A proline at the start of a helix is the most distinctive residue of this site on a helix-turn-helix protein. Charged and polar side chains flank it, and a hydrophobic patch lies nearby. All structures and binding effects described here are computed, not measured.

Target sequence: MLKTEQQVNVFSDEGDDTLGGRLSSARDAAGISTGSLANQLGVQEETVVAWESDRSEPRPSLLLDLAGIFGVSPIWLMTGAGEGPAEMTDERALEAVKIELSRLQSAYKDMGRLIEATNRQLEKLDYQLKLRNVGKGVAH

Starting minibinder, 65 residues: RRRRRRRRRRRSGDSMSFLEIFLAALQKAQSTGLSADEIVDMFRDQIDDDDDLEELREALKRLLQ

The predicted pose of the binder on its target:
């Protein structure tokens, strides 16, 4: 509560009541750069900048993900109502870990599928080679 | 001056962003206790894009449960 709104006339950034402003504030409080956030989400940095400049809006499901990454209430992020970044530190950490775990689980599942496909290919080739070797063993 | 003034401070006319529609839908779900699917049906006329309807449904489900 150290901010009194009487200095708003200097810049309009203070008391920023837009989605983009809240995104920027939450990202800053989480210590995440726009480039790092873009990388984490698999989007271009220009997309993040556009969100924070109110030139576009993330979809609600992406806003839920962002709230988890930043450790803030989704309702606060979307509306400004309720508690902002500092109150949600534990929630931010938990949601960030959940998202990273989900990414790891997806990658692990993909790796598992590749391993199984490769194993099946190996088994098929091994069987085919054994059939040829049985024939060769009979001849030599 | 067109950076973002046309949408953020002065609401003129009837145009609601998708987020505003989503928040209205969320408020309606909370006040009525209706399911996400029921709420999406109520807001269908405000959303032109089927992908947007599915987004509304999925995001509501995450917040309501």
């Amino acid at each position: 509560m150290l901010k009194t709104e009487q200095q708003v006339n200097v810049f309009s950034d203070e008391g920023d009541d837009t989605l983009g402003g809240r995104l920027s504030s939450a990202r800053d409080a989480a210590g995440i750069s726009t480039g790092s956030l873009a990388n984490q989400l698999g989007v271009q940095e220009e997309t993040v900048v556009a969100w924070e400049s109110d030139r576009s809006e993330p979809r609600p499901s992406l806003l839920l993900d962002l709230a988890g990454i930043f450790g803030v209430s989704p309702i606060w992020l979307m509306t400004g109502a309720g508690e902002g970044p500092a109150e949600m530190t534990d929630e931010r950490a938990l949601e960030a870990v959940k998202i990273e775990l989900s990414r790891l689980q997806s990658a692990y599942k993909d790796m598992g599928r590749l391993i199984e496909a490769t194993n099946r290919q190996l088994e098929k080739l091994d069987y085919q080679l054994k059939l040829r070797n049985v024939g060769k063993g009979v001849a030599h | 001056r067109r950076r973002r003034r046309r949408r953020r401070r002065r609401r003129s006319g009837d145009s609601m962003s998708f987020l505003e529609i989503f928040l209205a839908a969320l408020q309606k779900a909370q006040s009525t206790g209706l399911s996400a699917d029921e709420i999406v049906d109520m807001f269908r006329d405000q959303i032109d894009d089927d992908d947007d309807l599915e987004e509304l449904r999925e995001a509501l489900k995450r917040l309501l449960q």

At the outset, the binder's first helix lays Phe18, Leu19, Phe22 and Leu23 across that proline, Pro60, and the target's Arg59, Leu63, Met78 and Thr79. Its third helix contributes Asp52, Glu55, Ala59, Arg62 and Leu63. Each mutant is compared with the baseline, the best design so far, and its swaps are carried forward only if it becomes the new baseline.

## Mutant 1: position 62

What follows from Arg62Glu, a charge reversal in the binder's third helix?

The mutant is predicted to bind more weakly. Arg62 forms a salt bridge with the target's Asp65, hydrogen-bonds to its Ser61 backbone and rests against its Leu64. No reliable pose emerges with glutamate, but an acid facing Asp65 would plausibly turn attraction into repulsion.

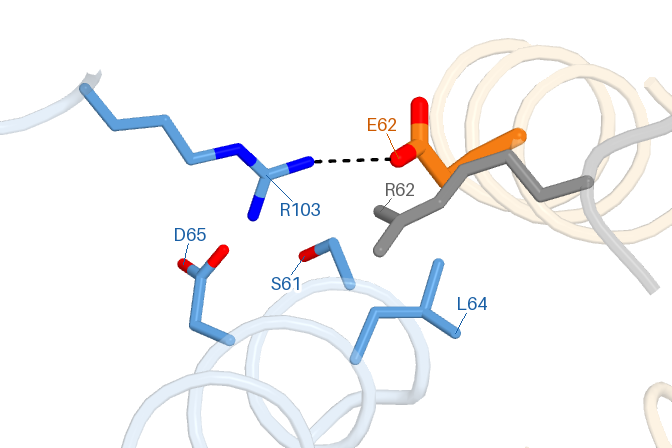
Arg62Glu is shown with the old side chain in gray, the new one in orange, and target Ser61, Leu64, Asp65 and Arg103 in blue. Throughout, dashed lines are the polar contacts of just the one model drawn; some don't hold up in repeat predictions, and the text doesn't count them.

## Mutant 2: positions 4, 26 and 52

How does the binder fare with Arg4Tyr, Leu26Pro and Asp52Glu together?

These swaps are predicted to impair binding severely, leaving the pose uncertain. Arg4 has no stable partner, Leu26 grazes target Ile75, and Asp52 pairs with target Arg59. Glutamate preserves the charge, whereas proline could disrupt the first helix, making it the likeliest cause, though not an isolated one.

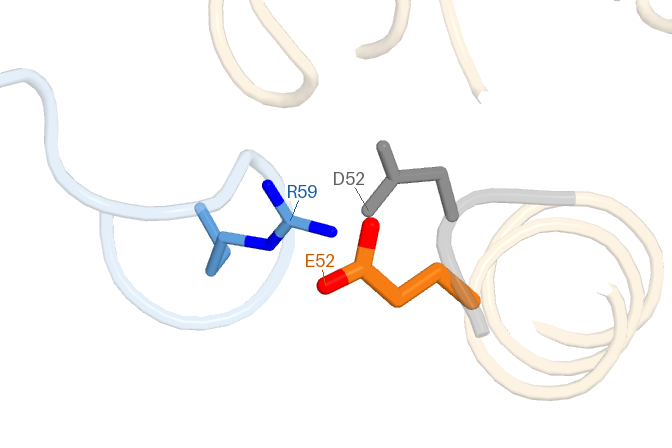
Asp52Glu appears beside target Arg59, with the mutant laid onto the baseline pose.

## Mutant 3: position 63

Does Leu63Met, near the end of the binder's third helix, make a difference?

It is predicted to be neutral. Leucine touches target Leu64 and Pro74, while methionine finds no lasting contact. The binder shifts, so that its Glu55 gains a salt bridge to target Arg59 while its Ala59 leaves target Pro60, among other exchanges that may cancel out.

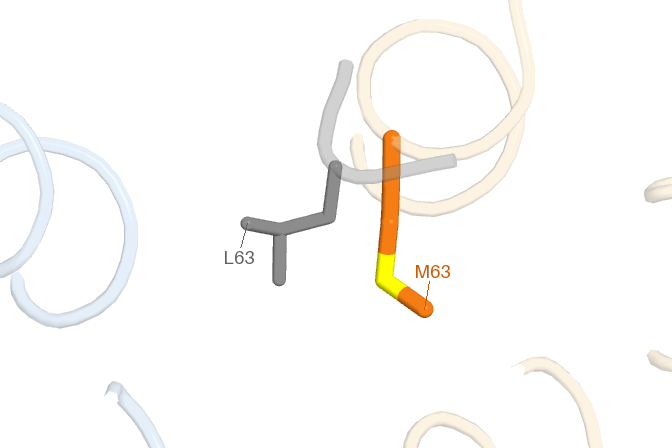
Leu63Met is shown with the old binder laid onto the new pose.

## Mutant 4: position 18

What happens when Phe18Leu removes an aromatic ring from the binder's first helix?

The mutant is predicted to bind much more tightly and becomes the baseline. Phenylalanine lies against target Arg59 and Pro60, leucine against Pro60 alone. In the adjusted pose, binder Leu19 reaches target Pro60, binder Phe22 reaches target Leu64, and binder Glu55 forms a salt bridge with target Arg59. The smaller side chain seems to let both helices settle more snugly.

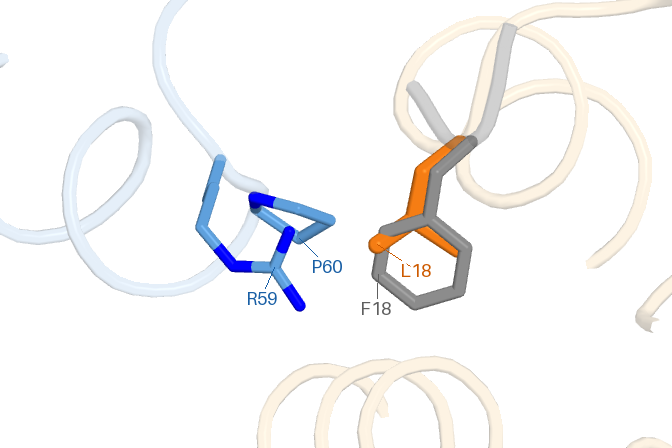
Phe18Leu faces target Arg59 and Pro60, with the old binder laid onto the new pose.

## Mutant 5: position 6

What does Arg6Ala do in the binder's arginine-rich N-terminal tail?

Predicted binding stays about the same. Neither side chain holds on to the target, so there is apparently no interaction to lose.

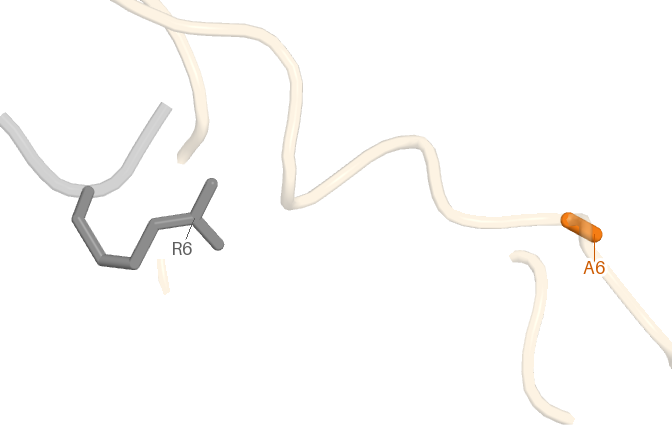
Arg6Ala is shown with the old binder superimposed on the new pose.

## Mutant 6: position 7

And what of Arg7Thr, one step along the tail?

This swap is also predicted to be neutral. It replaces a long, charged side chain with a short polar one, but neither engages the target consistently.

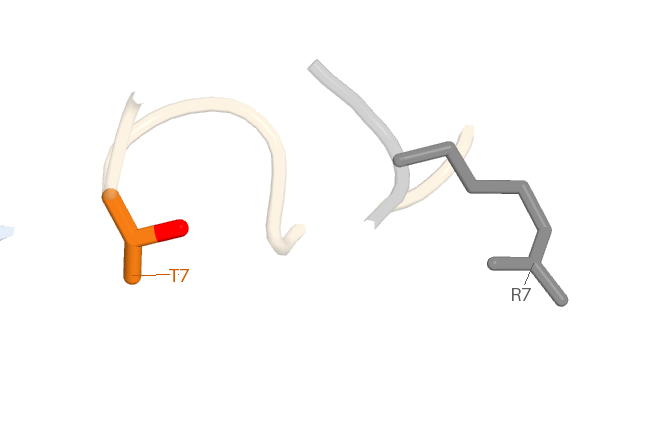
Arg7Thr is shown with the old binder placed on the new pose.

## Mutant 7: positions 52, 55 and 62

How do Asp52Gln, Glu55Asp and Arg62His act together in the binder's third helix?

They are predicted to impair binding. Gln52 only brushes target Arg59, and Asp55 keeps the hydrogen bonds to target Ser61 but not the salt bridge to Arg59. His62 retains contact with target Leu64 while giving up Asp65 and the Ser61 backbone. The pose moves, costing the first helix some packing. Lost charge pairing is a reasonable explanation, although no single swap can be blamed.

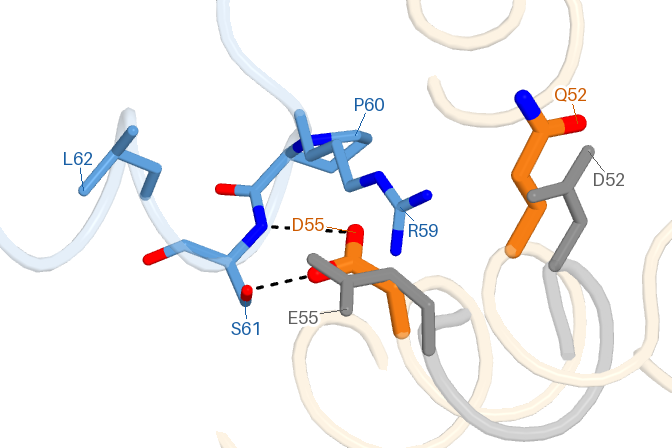
Glu55Asp and Asp52Gln appear with target Arg59, Pro60, Ser61 and Leu62.

## Mutant 8: position 63

What does Leu63Met do in a binder that carries Leu18?

Here it is predicted to improve binding, and it joins the baseline. In this background, the leucine at 63 touches only target Leu64, while the longer, more flexible methionine also reaches target Pro74. The same swap is predicted to be neutral alongside Phe18, which suggests that its value depends on how the binder is seated.

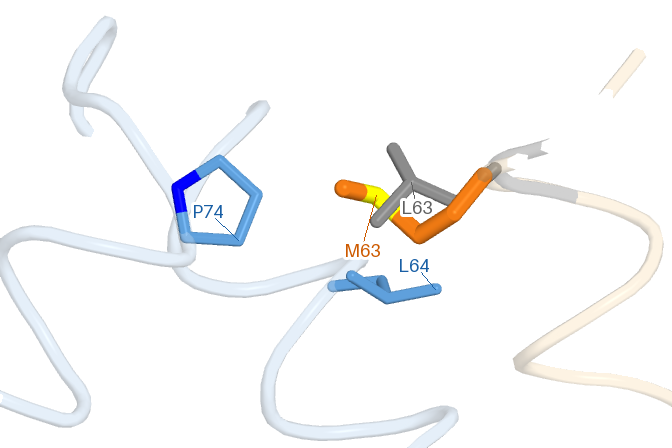
Leu63Met faces target Leu64 and Pro74, with the old binder laid onto the new pose.

## Mutant 9: positions 19, 55 and 62

What comes of combining Leu19Tyr, Glu55Asn and Arg62Tyr in the binder?

The combination is predicted to be strongly deleterious, and no dependable pose results. In the baseline, binder Leu19 nestles among target Glu57, Pro60, Leu63 and Met78, where tyrosine may be too bulky. The other swaps remove the charges that pair with target Arg59 and Asp65. Any of these changes could contribute.

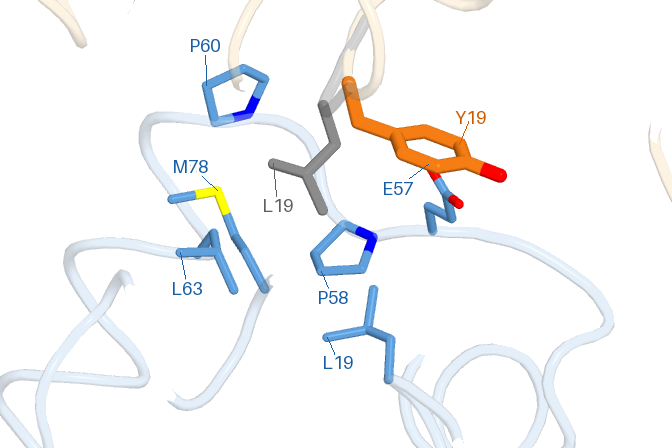
Leu19Tyr, laid onto the baseline pose, appears among target residues including Glu57, Pro60, Leu63 and Met78.

## Mutant 10: positions 17, 59 and 63

How does the binder respond to Ser17His, Ala59Tyr and Met63Leu?

It is predicted to bind far more weakly. His17, just before the first helix, loses serine's hydrogen bond to target Glu57, and the restored leucine loses target Leu64 and Pro74. Tyr59 meets target Ser61 and Leu64 instead of Pro60. The large ring may force the accompanying change of pose, in which binder Phe22 leaves target Met78 and binder Met16 finds target Ile75 and Thr79.

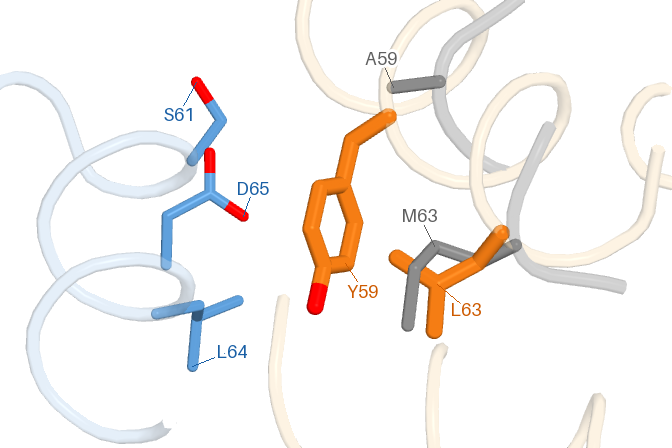
Ala59Tyr and Met63Leu appear with target Ser61, Leu64 and Asp65, the old binder laid onto the new pose.

## Mutant 11: position 23

What is the effect of Leu23Tyr in the binder's first helix?

The mutant is predicted to bind about as tightly as the baseline. Tyrosine preserves leucine's contacts with target Met78 and Thr79 and adds Ile75. This part of the patch appears to have room for a ring without rewarding it.

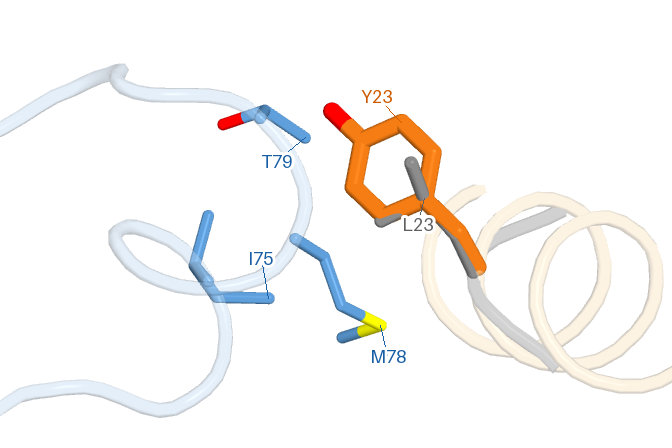
Leu23Tyr is shown against target Ile75, Met78 and Thr79.

## Mutant 12: position 30

Does Gln30Arg, farther along the same helix, change anything?

Binding is predicted to be essentially unchanged. Glutamine makes no persistent contact, and arginine merely skims target Ile75, whose hydrocarbon side chain offers no partner for a charge.

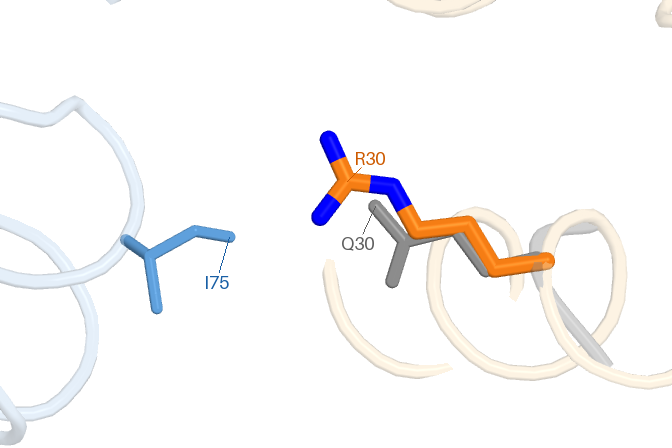
Gln30Arg is shown near target Ile75.

## Mutant 13: position 7

How does Arg7Thr behave now that the binder carries Met63?

Again it is predicted to be neutral. With either side chain, this tail position has no steady hold on the target.

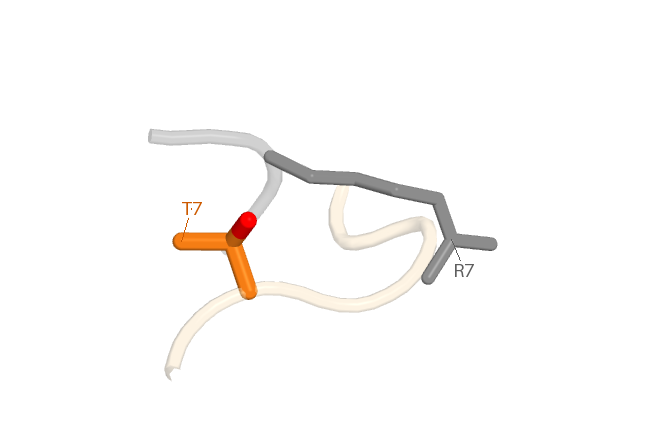
Arg7Thr is shown with no target residue near enough to draw.

## Mutant 14: position 6

What about Arg6Ala on this same baseline?

The swap is predicted to leave binding much as it is. Although the pose shifts, neither arginine nor alanine settles against the target.

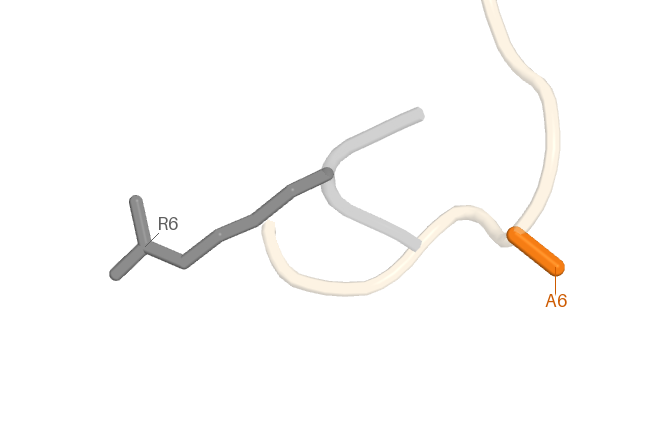
Arg6Ala appears with the old binder overlaid on the new pose.

## Mutant 15: positions 52, 55 and 59

What do Asp52Pro, Glu55Lys and Ala59Trp do in the binder's third helix?

They are predicted to impair binding greatly. Without a trustworthy pose, only the old contacts offer clues. Both acids pair with target Arg59, which lysine would tend to repel. Proline may also distort the helix, and tryptophan probably overfills alanine's place against target Pro60.

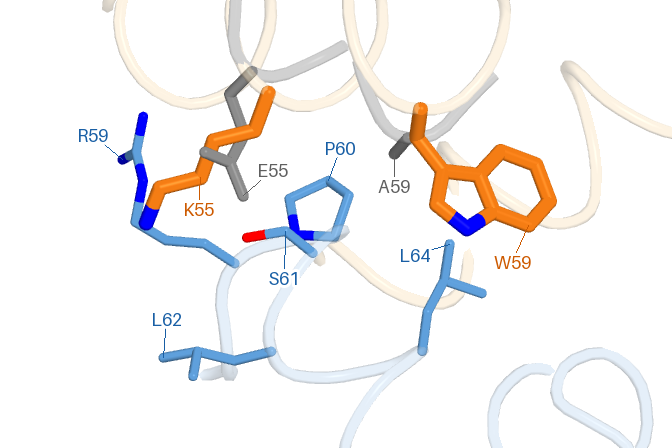
Glu55Lys and Ala59Trp, laid onto the baseline pose, appear with target Arg59, Pro60, Ser61, Leu62 and Leu64.

## Mutant 16: position 59

How does the binder fare with Ala59Asn alone?

This single swap is predicted to be highly deleterious. Alanine sits against target Pro60, and asparagine touches Ser61 and Leu64 as well. But the binder moves: its Glu55 stops packing against target Arg59 and Pro60, and its Arg62 loses the hydrogen bond to the target's Ser61 backbone. A larger side chain here seems to act as a wedge, gaining contacts at its neighbors' expense.

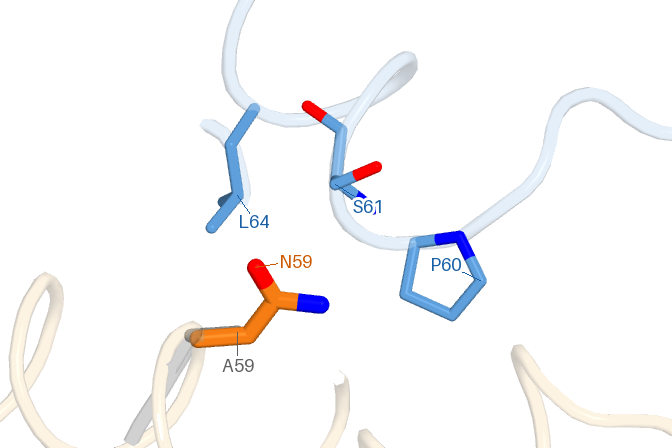
Ala59Asn faces target Pro60, Ser61 and Leu64, with the old binder laid onto the new pose.

## Mutant 17: positions 55, 59 and 63

What results from Glu55Trp, Ala59Ile and Met63Leu in the binder's third helix?

The mutant is predicted to bind much more weakly, and its placement is unresolved. Tryptophan cannot reproduce glutamate's salt bridge to target Arg59, isoleucine may crowd target Pro60, and leucine may fall short of target Pro74. Their separate effects remain unknown.

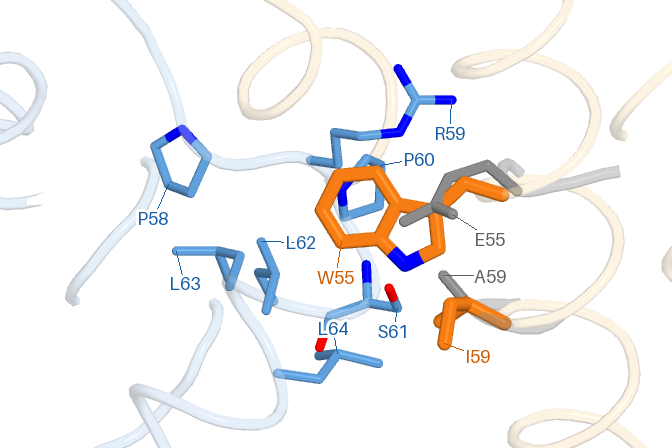
Glu55Trp and Ala59Ile, laid onto the baseline pose, appear beside target Pro58 through Leu64.

## Mutant 18: positions 17, 55 and 62

Where do Ser17Asn, Glu55Met and Arg62Ile leave the binder?

Together they are predicted to impair binding sharply, with no credible pose to inspect. The original residues make polar contacts with target Glu57, Arg59, Ser61 and Asp65. Methionine and isoleucine offer hydrophobic surface in place of salt bridges and hydrogen bonds, probably a poor exchange along this polar stretch.

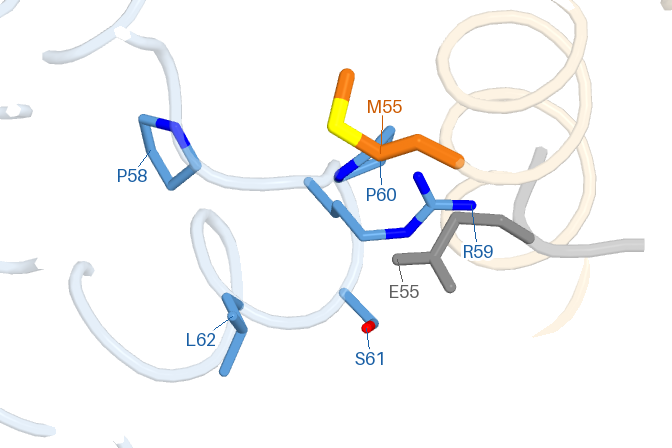
Glu55Met, laid onto the baseline pose, appears beside target Pro58 through Leu62.

## Mutant 19: positions 2, 6 and 55

What happens with Arg2Pro and Arg6Ala in the binder's tail and Glu55Asp in its third helix?

The set is predicted to be beneficial, and all three swaps enter the baseline. The tail positions lack stable contacts before and after. In a shifted pose, the shorter Asp55 still touches target Arg59 and hydrogen-bonds to the side chain and backbone of target Ser61. It packs against Ser61 instead of Pro60 and loses the salt bridge to Arg59. These contacts do not clearly explain the gain, and no swap can take sole credit. Unlike mutant 7, which also carries Asp55, this binder retains Asp52 and Arg62.

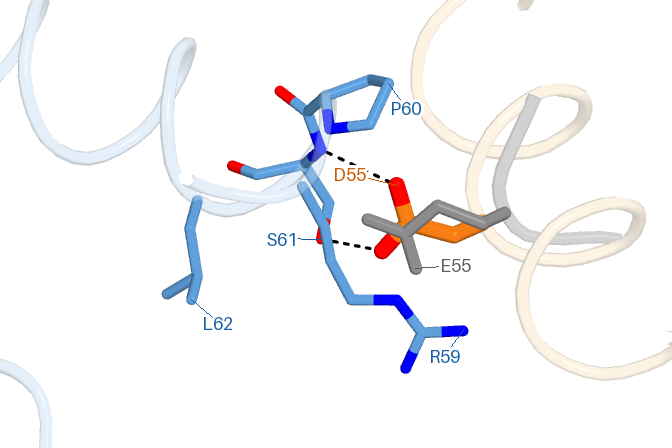
Glu55Asp is shown with target Arg59, Pro60, Ser61 and Leu62.

## What the predictions favor

The best design overall is mutant 19, which carries Arg2Pro, Arg6Ala, Phe18Leu, Glu55Asp and Leu63Met. It is predicted to bind far more tightly than the starting design, and its interface is modelled with confidence.

Final sequence: RPRRRARRRRRSGDSMSLLEIFLAALQKAQSTGLSADEIVDMFRDQIDDDDDLEDLREALKRMLQ

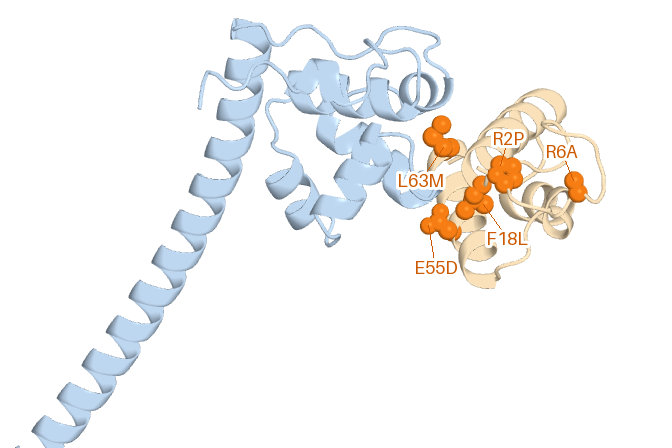
The final complex is shown with the target in pale blue, the binder in pale orange, and side chains that differ from the start as orange spheres.

The predictions favor a close hydrophobic fit around target Pro60, supplied by binder Leu18, Leu19, Phe22 and Ala59. Size matters here: leucine is much preferred to phenylalanine at 18, and every mutant that enlarges Ala59 fares far worse, though only asparagine is tested alone. Binder position 23 accepts leucine or tyrosine against target Met78 and Thr79. With Leu18 in place, methionine is preferred at binder position 63, where it spans target Leu64 and Pro74.

Around this core, the favored binder matches the target's polar groups. It offers Ser17 to target Glu57, Asp52 to target Arg59, an acid at 55 to target Ser61, and Arg62 to target Asp65 and the Ser61 backbone. Only Arg62 is probed by a single swap, so support for the others rests on contacts and combined swaps.

The predictions argue against bulk at binder position 59, a negative charge at 62, stripping several salt bridges at once and, less certainly, proline within the helices. Single swaps in the tail or at position 30 change little, and an added contact appears useful only when the surrounding residues can keep their own.